# Fitting a minibinder to an SMI1/KNR4 family protein

How can a small protein cover exposed aromatic side chains, satisfy nearby aspartates and fit against a glycine-rich loop that offers mostly backbone? This is the problem a site on an SMI1/KNR4 family protein from Actinomycetes poses for a 94-residue minibinder. All structures and binding effects here are computed, with nothing measured experimentally.

Target sequence: MMIHLPEGSWWDWDVVEWNAGRLCLGAGHDLSYAHHLELVLTDPVWVSCPAAFQDPVFRDPAPDEVRLLADQLGETPPVVLAFDADAGGARPAACLIAAGRLDILQGAVYRYWRELAAGERLAPGVRPPSA

Starting binder: GPRIRPVIVSVNVEDPDEEVTVDIDPDDEDGQNVLVRIKNKNGRSIALVQVIVEDGEIVVAVKIMRPNVTVEVDIDEDDDGDVDVDITVTIPAQ

The predicted pose of the binder on its target:
């Protein structure tokens, strides 16, 4: 599926968290402090993307990508996210993620400990300083 | 009020075997959020440096997209309040 992101600057992307029930891609414009957009994929069943990338171009999956997922998984998952991204190689990385659900979340997620205003969060693994 | 901390960026790439380009992209009109992208000949980012000047603080973030690339950042503030950022990118041969 081709997704439409909310208005904003979303050029820097990372895999923020990946476990069996959840894949979270974080995006923003601030390498130092935070990301401000998340794509949350629930029940990821196929993941092909770099750990970090820039300037993704989201698209509909190609017919051969859809067929690959159907053949390998026995069905086409409800969410198929396809994009091409800059991962620093000779050409764009072709990425494909299949999952049960996709949510798009806005809000600051800080990569360091700080006291939070309403609506702000801390990235996974960020902990308060030792007391 | 007038800005007192414009950021001036100089980039040196130490690799005679690889063609790179350097894009310097100010994020605002005052030049206090500067993104430097070091790109290969195909326009793909191999390293990024972001310099933010906020409340008298200078914050530098480096993101390396390709293994074995190193980036050293040297920051100096001159008497006029300008922030001089010297970036040295080392790309191993081969």
């Amino acid at each position: 599926m081709m997704i439409h992101l909310p208005e904003g600057s979303w050029w820097d992307w990372d895999v923020v968290e990946w476990n069996a029930g959840r894949l979270c891609l974080g995006a923003g414009h601030d390498l130092s402090y935070a990301h401000h957009l998340e794509l949350v994929l629930t029940d990821p069943v196929w993941v092909s993307c770099p750990a970090a990338f820039q300037d993704p171009v989201f698209r509909d999956p190609a017919p051969d990508e859809v067929r690959l997922l159907a053949d390998q998984l026995g069905e086409t998952p409800p969410v198929v996210l396809a994009f091409d991204a800059d991962a620093g190689g000779a050409r764009p990385a072709a990425c494909l993620i299949a999952a049960g659900r996709l949510d798009i979340l806005q809000g600051a997620v800080y990569r360091y400990w700080r006291e939070l205003a309403a609506g702000e969060r801390l990235a996974p693994g960020v902990r308060p300083p030792s007391a | 009020g007038p800005r007192i901390r414009p950021v001036i960026v100089s980039v040196n790439v130490e690799d005679p075997d690889e063609e790179v380009t350097v894009d310097i992209d100010p994020d605002d009109e005052d030049g206090q959020n500067v993104l430097v992208r070091i790109k290969n000949k195909n326009g793909r980012s191999i390293a990024l440096v972001q310099v933010i000047v906020e409340d008298g603080e200078i914050v530098v973030a480096v993101k390396i997209m390709r293994p074995n690339v190193t980036v050293e950042v040297d920051i100096d503030e001159d008497d006029d309040g300008d922030v001089d950022v010297d970036i040295t990118v080392t790309i191993p041969a081969q």

Each variant makes one or more swaps in the running best, which is initially the starting binder.

## 1. What does p.Val59Leu do?

Binder Val59, on strand 5, rests against target Tyr33. With leucine, predicted affinity is much lower. No reliable bound arrangement emerges, perhaps because the longer side chain crowds the ring.

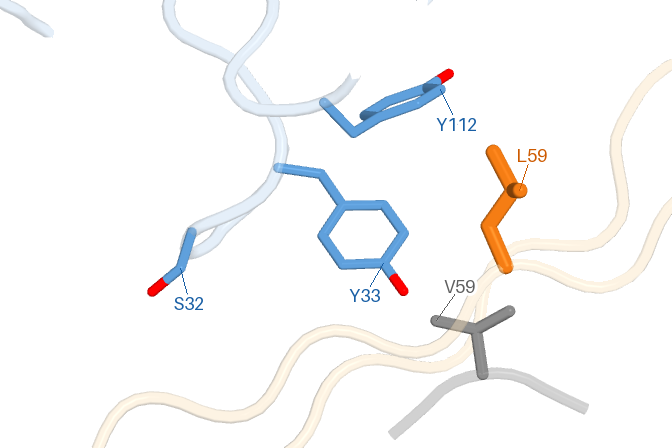
The p.Val59Leu site, with the old side chain gray, the new one orange, and target Ser32, Tyr33 and Tyr112 blue. The close-ups each come from a single predicted structure, whose polar contacts are dashed; some don't hold up in repeat predictions, and the text doesn't count them.

## 2. How does p.Leu35Arg fare?

On strand 3, binder Leu35 lies against target Trp11. Predicted binding is sharply reduced. The binder's placement becomes uncertain; in this setting, a charged side chain may be a poor substitute for hydrophobic cover.

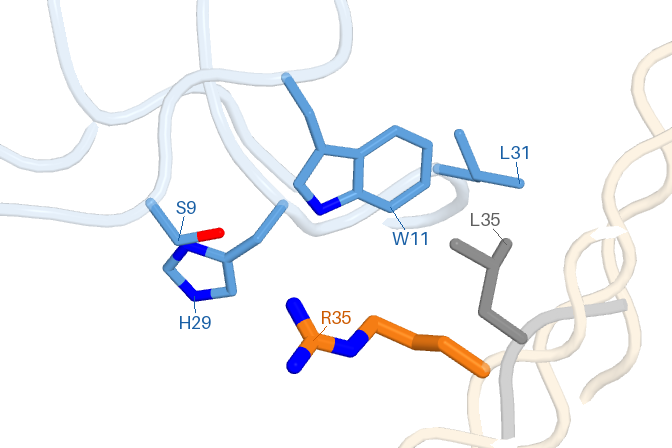
The p.Leu35Arg swap beside target Ser9, Trp11, His29 and Leu31.

## 3. What follows from p.Arg37Val?

Binder Arg37, also on strand 3, forms a salt bridge with target Asp55. Predicted affinity is lower, and the complex is poorly defined. Valine cannot pair with the acid, though its branched shape may matter more than the missing charge.

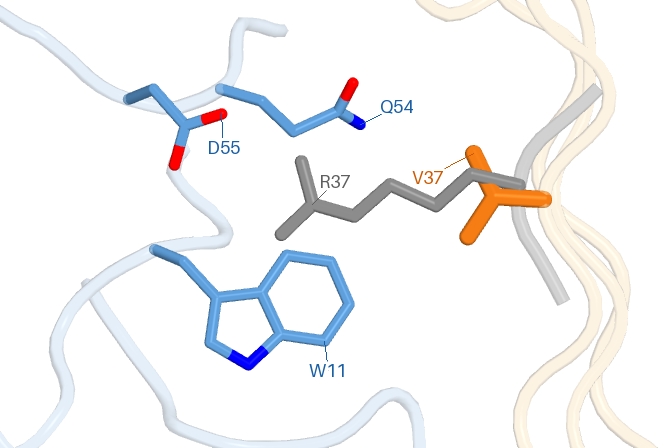
Target Trp11, Gln54 and Asp55 around p.Arg37Val.

## 4. Does p.Val60Asn matter?

Binder Val60 sits on strand 5 without a lasting target contact. The swap reduces predicted binding. No dependable complex results, possibly because polar asparagine supports the strand less well.

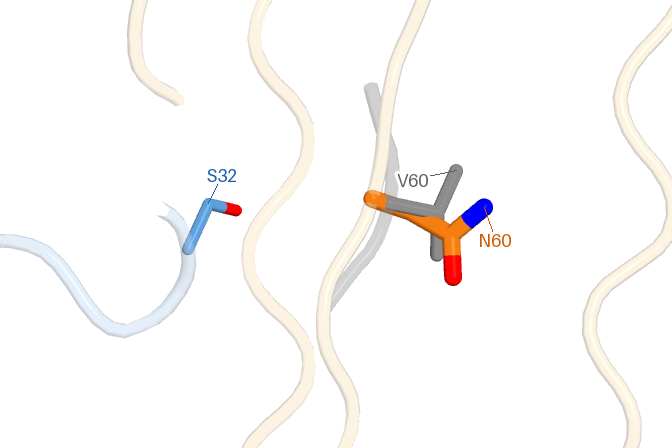
The p.Val60Asn variant overlaid on the earlier pose, near target Ser32.

## 5. What happens with p.Met65Phe?

From a loop, binder Met65 touches target Ala52, Phe53, Gln54 and Ala87. Phenylalanine gives lower predicted affinity. Its contacts are uncertain, but a rigid ring may follow this surface less easily than flexible methionine.

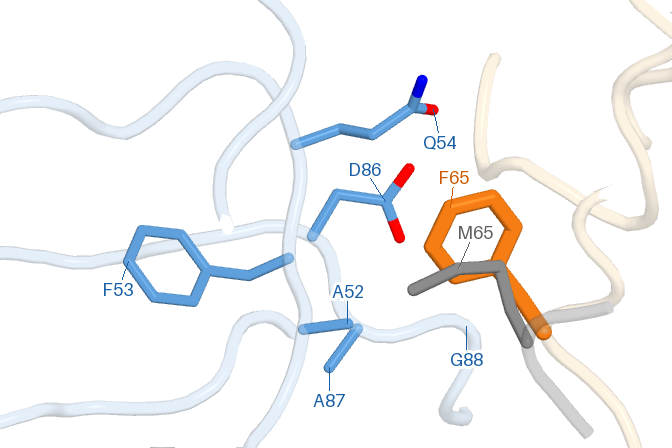
The p.Met65Phe swap among target Ala52, Phe53, Gln54 and Ala87.

## 6. What about p.Val60Leu?

Binder Val60, with no steady target partner, becomes another hydrophobic residue. Predicted binding is reduced, and the docking is unclear. Since asparagine also loses ground, valine's strand-favoring beta branch may be what counts.

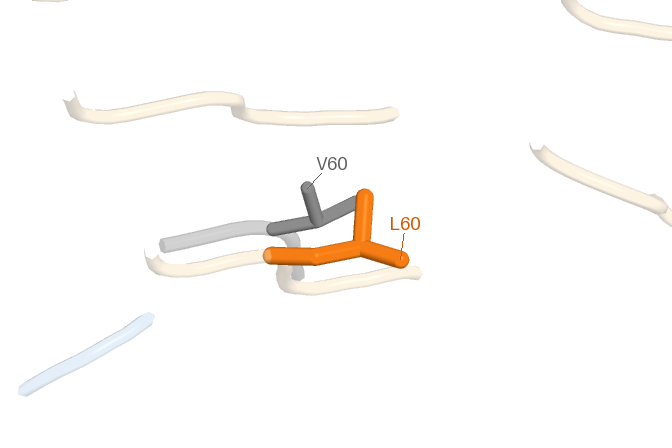
The p.Val60Leu site, with no target residue close enough to draw.

## 7. How do p.Val59Ile, p.Ala61Leu and p.Lys63His combine?

Along binder strand 5, Val59 meets target Tyr33, and Ala61 meets target Leu31 and Ser32. Binder Lys63 lies against target Asp12 and Leu31 and forms salt bridges with Asp12 and Asp14. Predicted affinity is far lower, with no settled placement. Crowding and lost positive charge are plausible causes, but their shares cannot be separated.

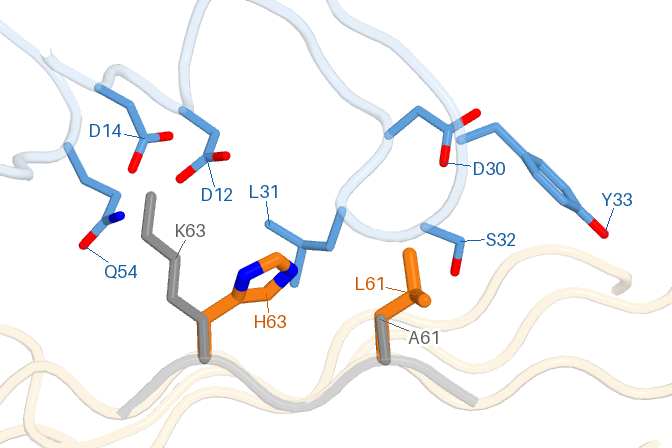
The p.Lys63His and p.Ala61Leu swaps overlaid on the earlier pose, near target Asp12, Asp14, Leu31 and Ser32.

## 8. What does p.Val59Ile do alone?

Only binder Val59, against target Tyr33, changes here. Predicted binding is reduced. The interface cannot be modelled confidently, suggesting that even one extra carbon is unwelcome.

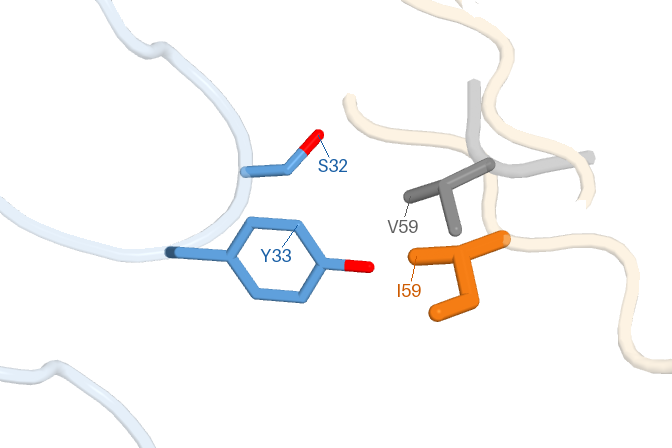
Target Ser32 and Tyr33 beside p.Val59Ile.

## 9. Where does p.Ala61Glu lead?

The methyl group of binder Ala61 sits against target Leu31 and Ser32. Glutamate makes predicted affinity much lower. No clear binding mode remains, perhaps because a larger, charged group is pushed into a close contact on an acidic surface.

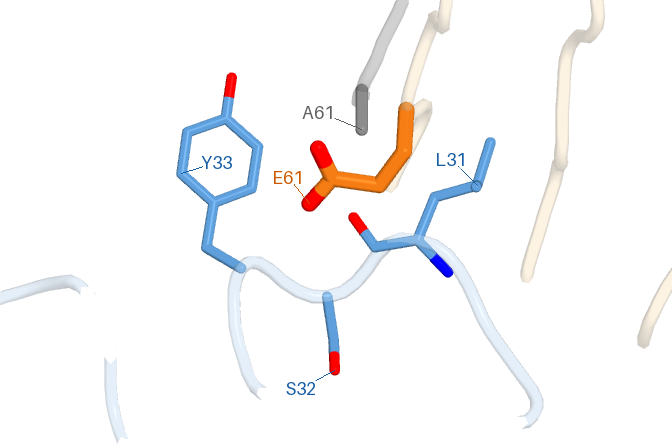
The p.Ala61Glu swap facing target Leu31, Ser32 and Tyr33.

## 10. What comes of p.Ser45Asn, p.Gln50Leu and p.Lys63Tyr?

Binder Ser45, in a loop, hydrogen-bonds to target Asp86. On strand 4, binder Gln50 touches target Leu31 and bonds to the backbone of His29 and Leu31, while binder Lys63 pairs with target Asp12 and Asp14. Together the swaps greatly reduce predicted binding. The bound geometry is unresolved; disrupted polar pairing is a likely cause, though no single swap can be blamed.

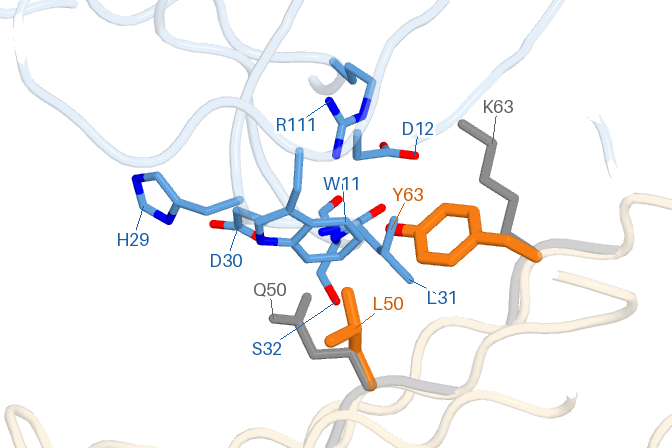
The p.Lys63Tyr and p.Gln50Leu swaps overlaid on the earlier pose, near target Trp11, Asp12, His29 and Leu31.

## 11. What do p.Leu35Arg, p.Arg44Leu and p.Leu48Met do together?

Binder Leu35 touches target Trp11, and binder Leu48, on strand 4, touches target Trp11 and Gln54. Binder Arg44, in a loop, lies along target Asp86, Gly88, Gly89 and Pro92. Predicted affinity is higher, and all three swaps enter the running best.

Each new residue keeps its predecessor's partners. Binder Leu44 also reaches target Arg91, while binder Met65 loses target Gln54. Because p.Leu35Arg alone is strongly unfavorable, its companions probably offset or accommodate it.

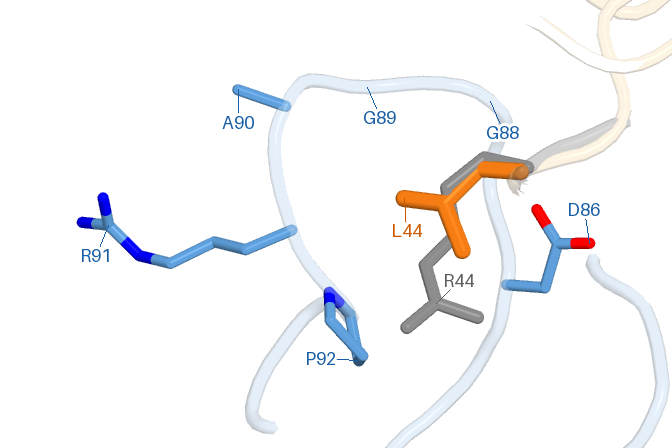
The p.Arg44Leu swap against target Asp86 and Gly88 through Pro92.

## 12. How does p.Val59Tyr compare?

An aromatic ring replaces binder Val59 beside target Tyr33. Predicted binding is severely reduced, leaving no trustworthy arrangement. As with leucine and isoleucine, limited room is the likely explanation.

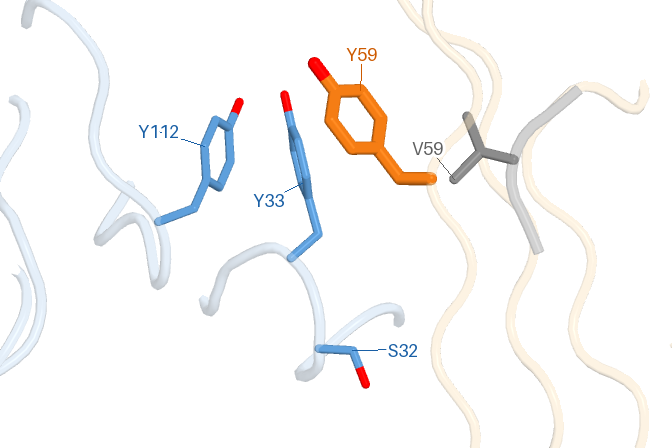
Target Ser32, Tyr33 and Tyr112 around p.Val59Tyr.

## 13. Does p.Ile8Thr make a difference?

Binder Ile8, on strand 1, has no persistent target contact. Predicted binding is essentially unchanged, and the swap is not kept. Threonine finds no partner either, consistent with a position outside the interface.

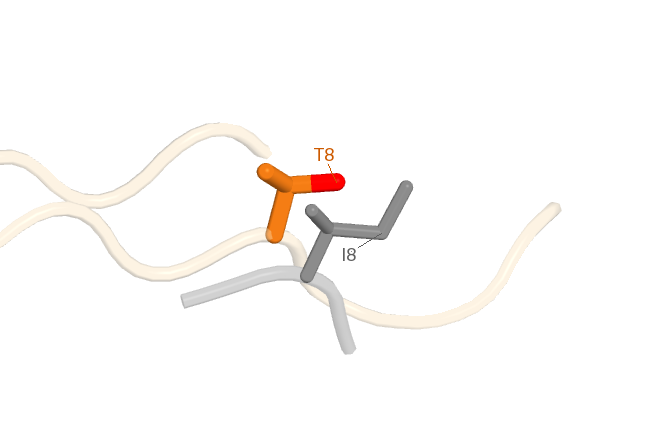
The p.Ile8Thr site, with no target residue within drawing range.

## 14. What results from p.Leu44Tyr, p.Gln50Trp and p.Lys63Asn?

Binder Leu44 covers the target's glycine-rich loop, binder Gln50 bonds to the backbone of target His29 and Leu31, and binder Lys63 pairs with target Asp12 and Asp14. This variant has far lower predicted affinity. Its contacts cannot be assigned; added bulk, lost polar pairing or both may be responsible.

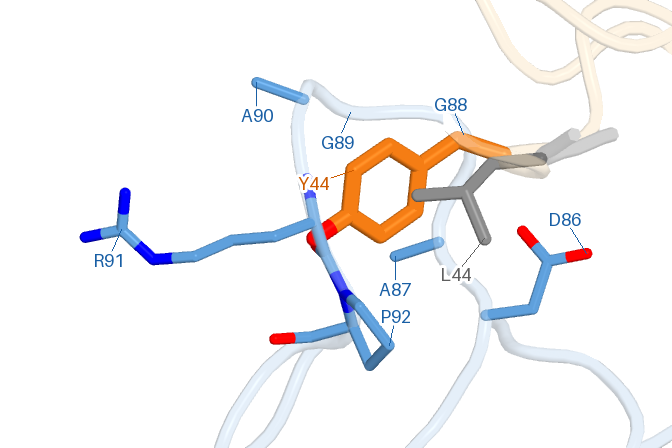
The p.Leu44Tyr swap overlaid on the earlier pose, beside target Asp86 through Pro92.

## 15. What is the effect of p.Arg37Ala?

Binder Arg37 supplies the salt bridge to target Asp55. With alanine, predicted binding is about the same, and the running best keeps arginine. Alanine makes no lasting contact, and binder Met48 loses target Gln54. The bridge appears dispensable here, so valine's earlier penalty may reflect its shape or the different surrounding sequence.

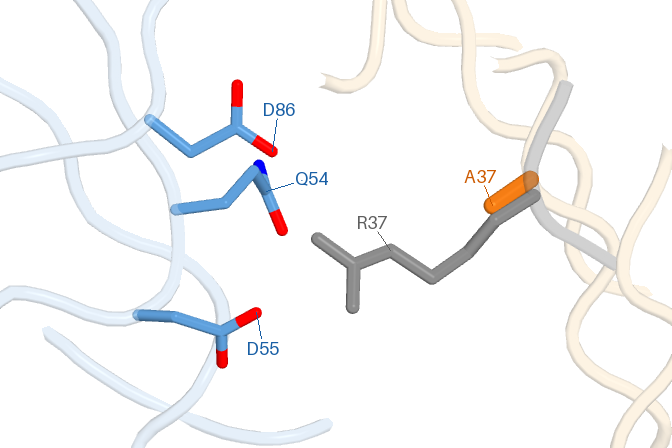
The p.Arg37Ala swap near target Gln54, Asp55 and Asp86.

## 16. What does p.Pro92Lys change?

The binder's own Pro92 lies in a loop near its C terminus, without steady target contact. Predicted binding is improved, and lysine joins the running best. It has no stable partner either, although binder Arg66 now touches target Gly88. The contacts do not clearly explain the gain, which may be indirect.

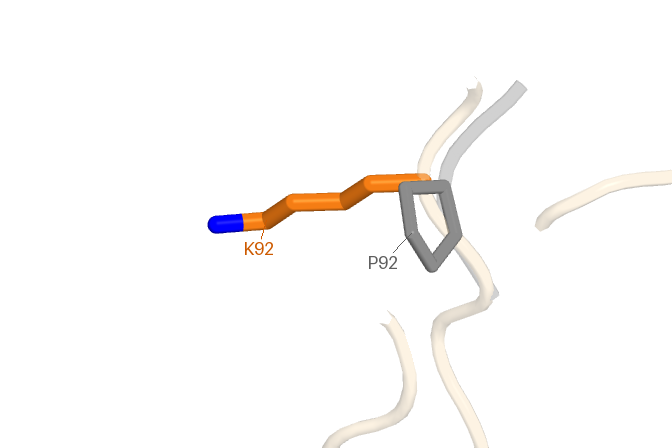
The binder's p.Pro92Lys site, with no target residue near enough to show.

## 17. How does p.Ser45Tyr play out?

Binder Ser45 hydrogen-bonds to target Asp86 through both backbone and side chain. Predicted affinity is much lower with tyrosine. It keeps the backbone bond, touches target Gln54 and Asp86, and hydrogen-bonds to target Asp55. However, the side-chain bond to Asp86 disappears, as does binder Arg37's salt bridge. Since that bridge seems dispensable, losing serine's compact fit to Asp86 is the likelier cost.

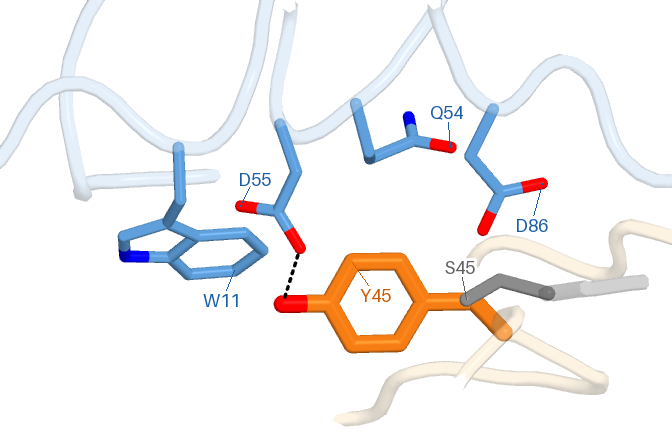
Target Trp11, Gln54, Asp55 and Asp86 around p.Ser45Tyr.

## 18. What happens with p.Leu44Arg?

Binder Leu44, against target Asp86, Gly88, Gly89, Arg91 and Pro92, reverts to arginine. Predicted binding is greatly reduced. Arginine trades that packing for a salt bridge to target Asp86 and bonds to the backbone of target Gly89 and Ala90, which binder Asn40 and Asn42 no longer hold.

Farther away, binder Arg35 moves from target Trp11 to His29, binder Arg37 meets target Trp11, and binder Gln50 bonds to target Ser32's backbone. This reversal isolates leucine's value: it probably covers the loop without competing with the neighboring asparagines.

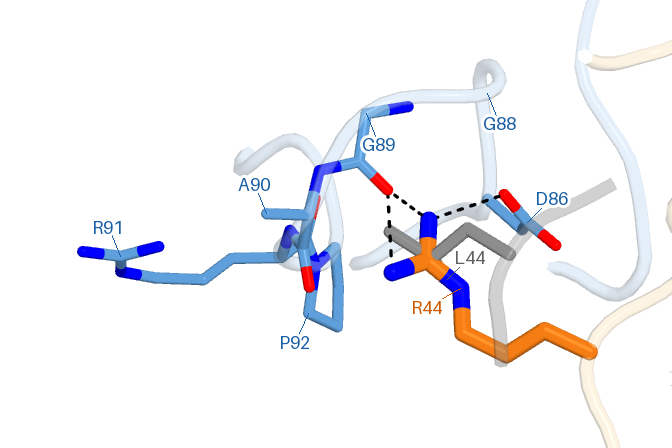
The p.Leu44Arg swap beside target Asp86 and Gly88 through Pro92.

## 19. How does p.Asp27Leu fare?

Binder Asp27, in a loop, only grazes target Ser9 and His29. Predicted affinity is higher, and the swap is kept. Leucine settles against target Trp11, plausibly burying more of the ring while removing a negative charge near an acidic surface.

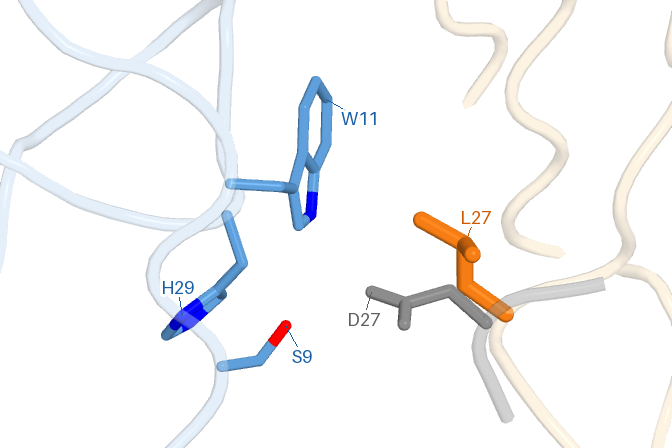
The p.Asp27Leu swap with target Ser9, Trp11 and His29.

## What does this target want from a binder?

The overall best is variant 19, carrying p.Asp27Leu, p.Leu35Arg, p.Arg44Leu, p.Leu48Met and p.Pro92Lys. Its predicted affinity is far higher than the starting binder's, and its interface is modelled with confidence.

Final binder: GPRIRPVIVSVNVEDPDEEVTVDIDPLDEDGQNVRVRIKNKNGLSIAMVQVIVEDGEIVVAVKIMRPNVTVEVDIDEDDDGDVDVDITVTIKAQ

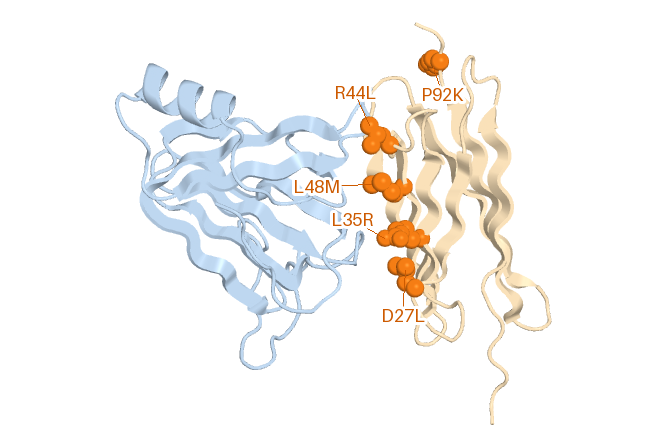
The final complex, with the target pale blue, the binder pale orange, and side chains that differ from the start as orange spheres.

The predictions favor leucine at binder position 27, against target Trp11, and at 44, against the glycine-rich loop. They favor small side chains opposite target Leu31 through Tyr33, namely binder Val59 and Ala61, with Val60 between them and flexible Met65 nearby. Binder Lys92 helps for unclear reasons, while Arg35 and Met48 are supported only in combination with Leu44.

The favored designs also preserve a polar framework, although most of it is not tested singly. Binder Asn40, Asn42 and Gln50 bond to the target's backbone, binder Ser45 to target Asp86, and binder Lys63 pairs with target Asp12 and Asp14. Binder Arg37's salt bridge appears optional.

The predictions argue against extra bulk at binder positions 45 and 59, glutamate at 61, phenylalanine at 65, and arginine at 44, whose new polar contacts come at the expense of existing ones.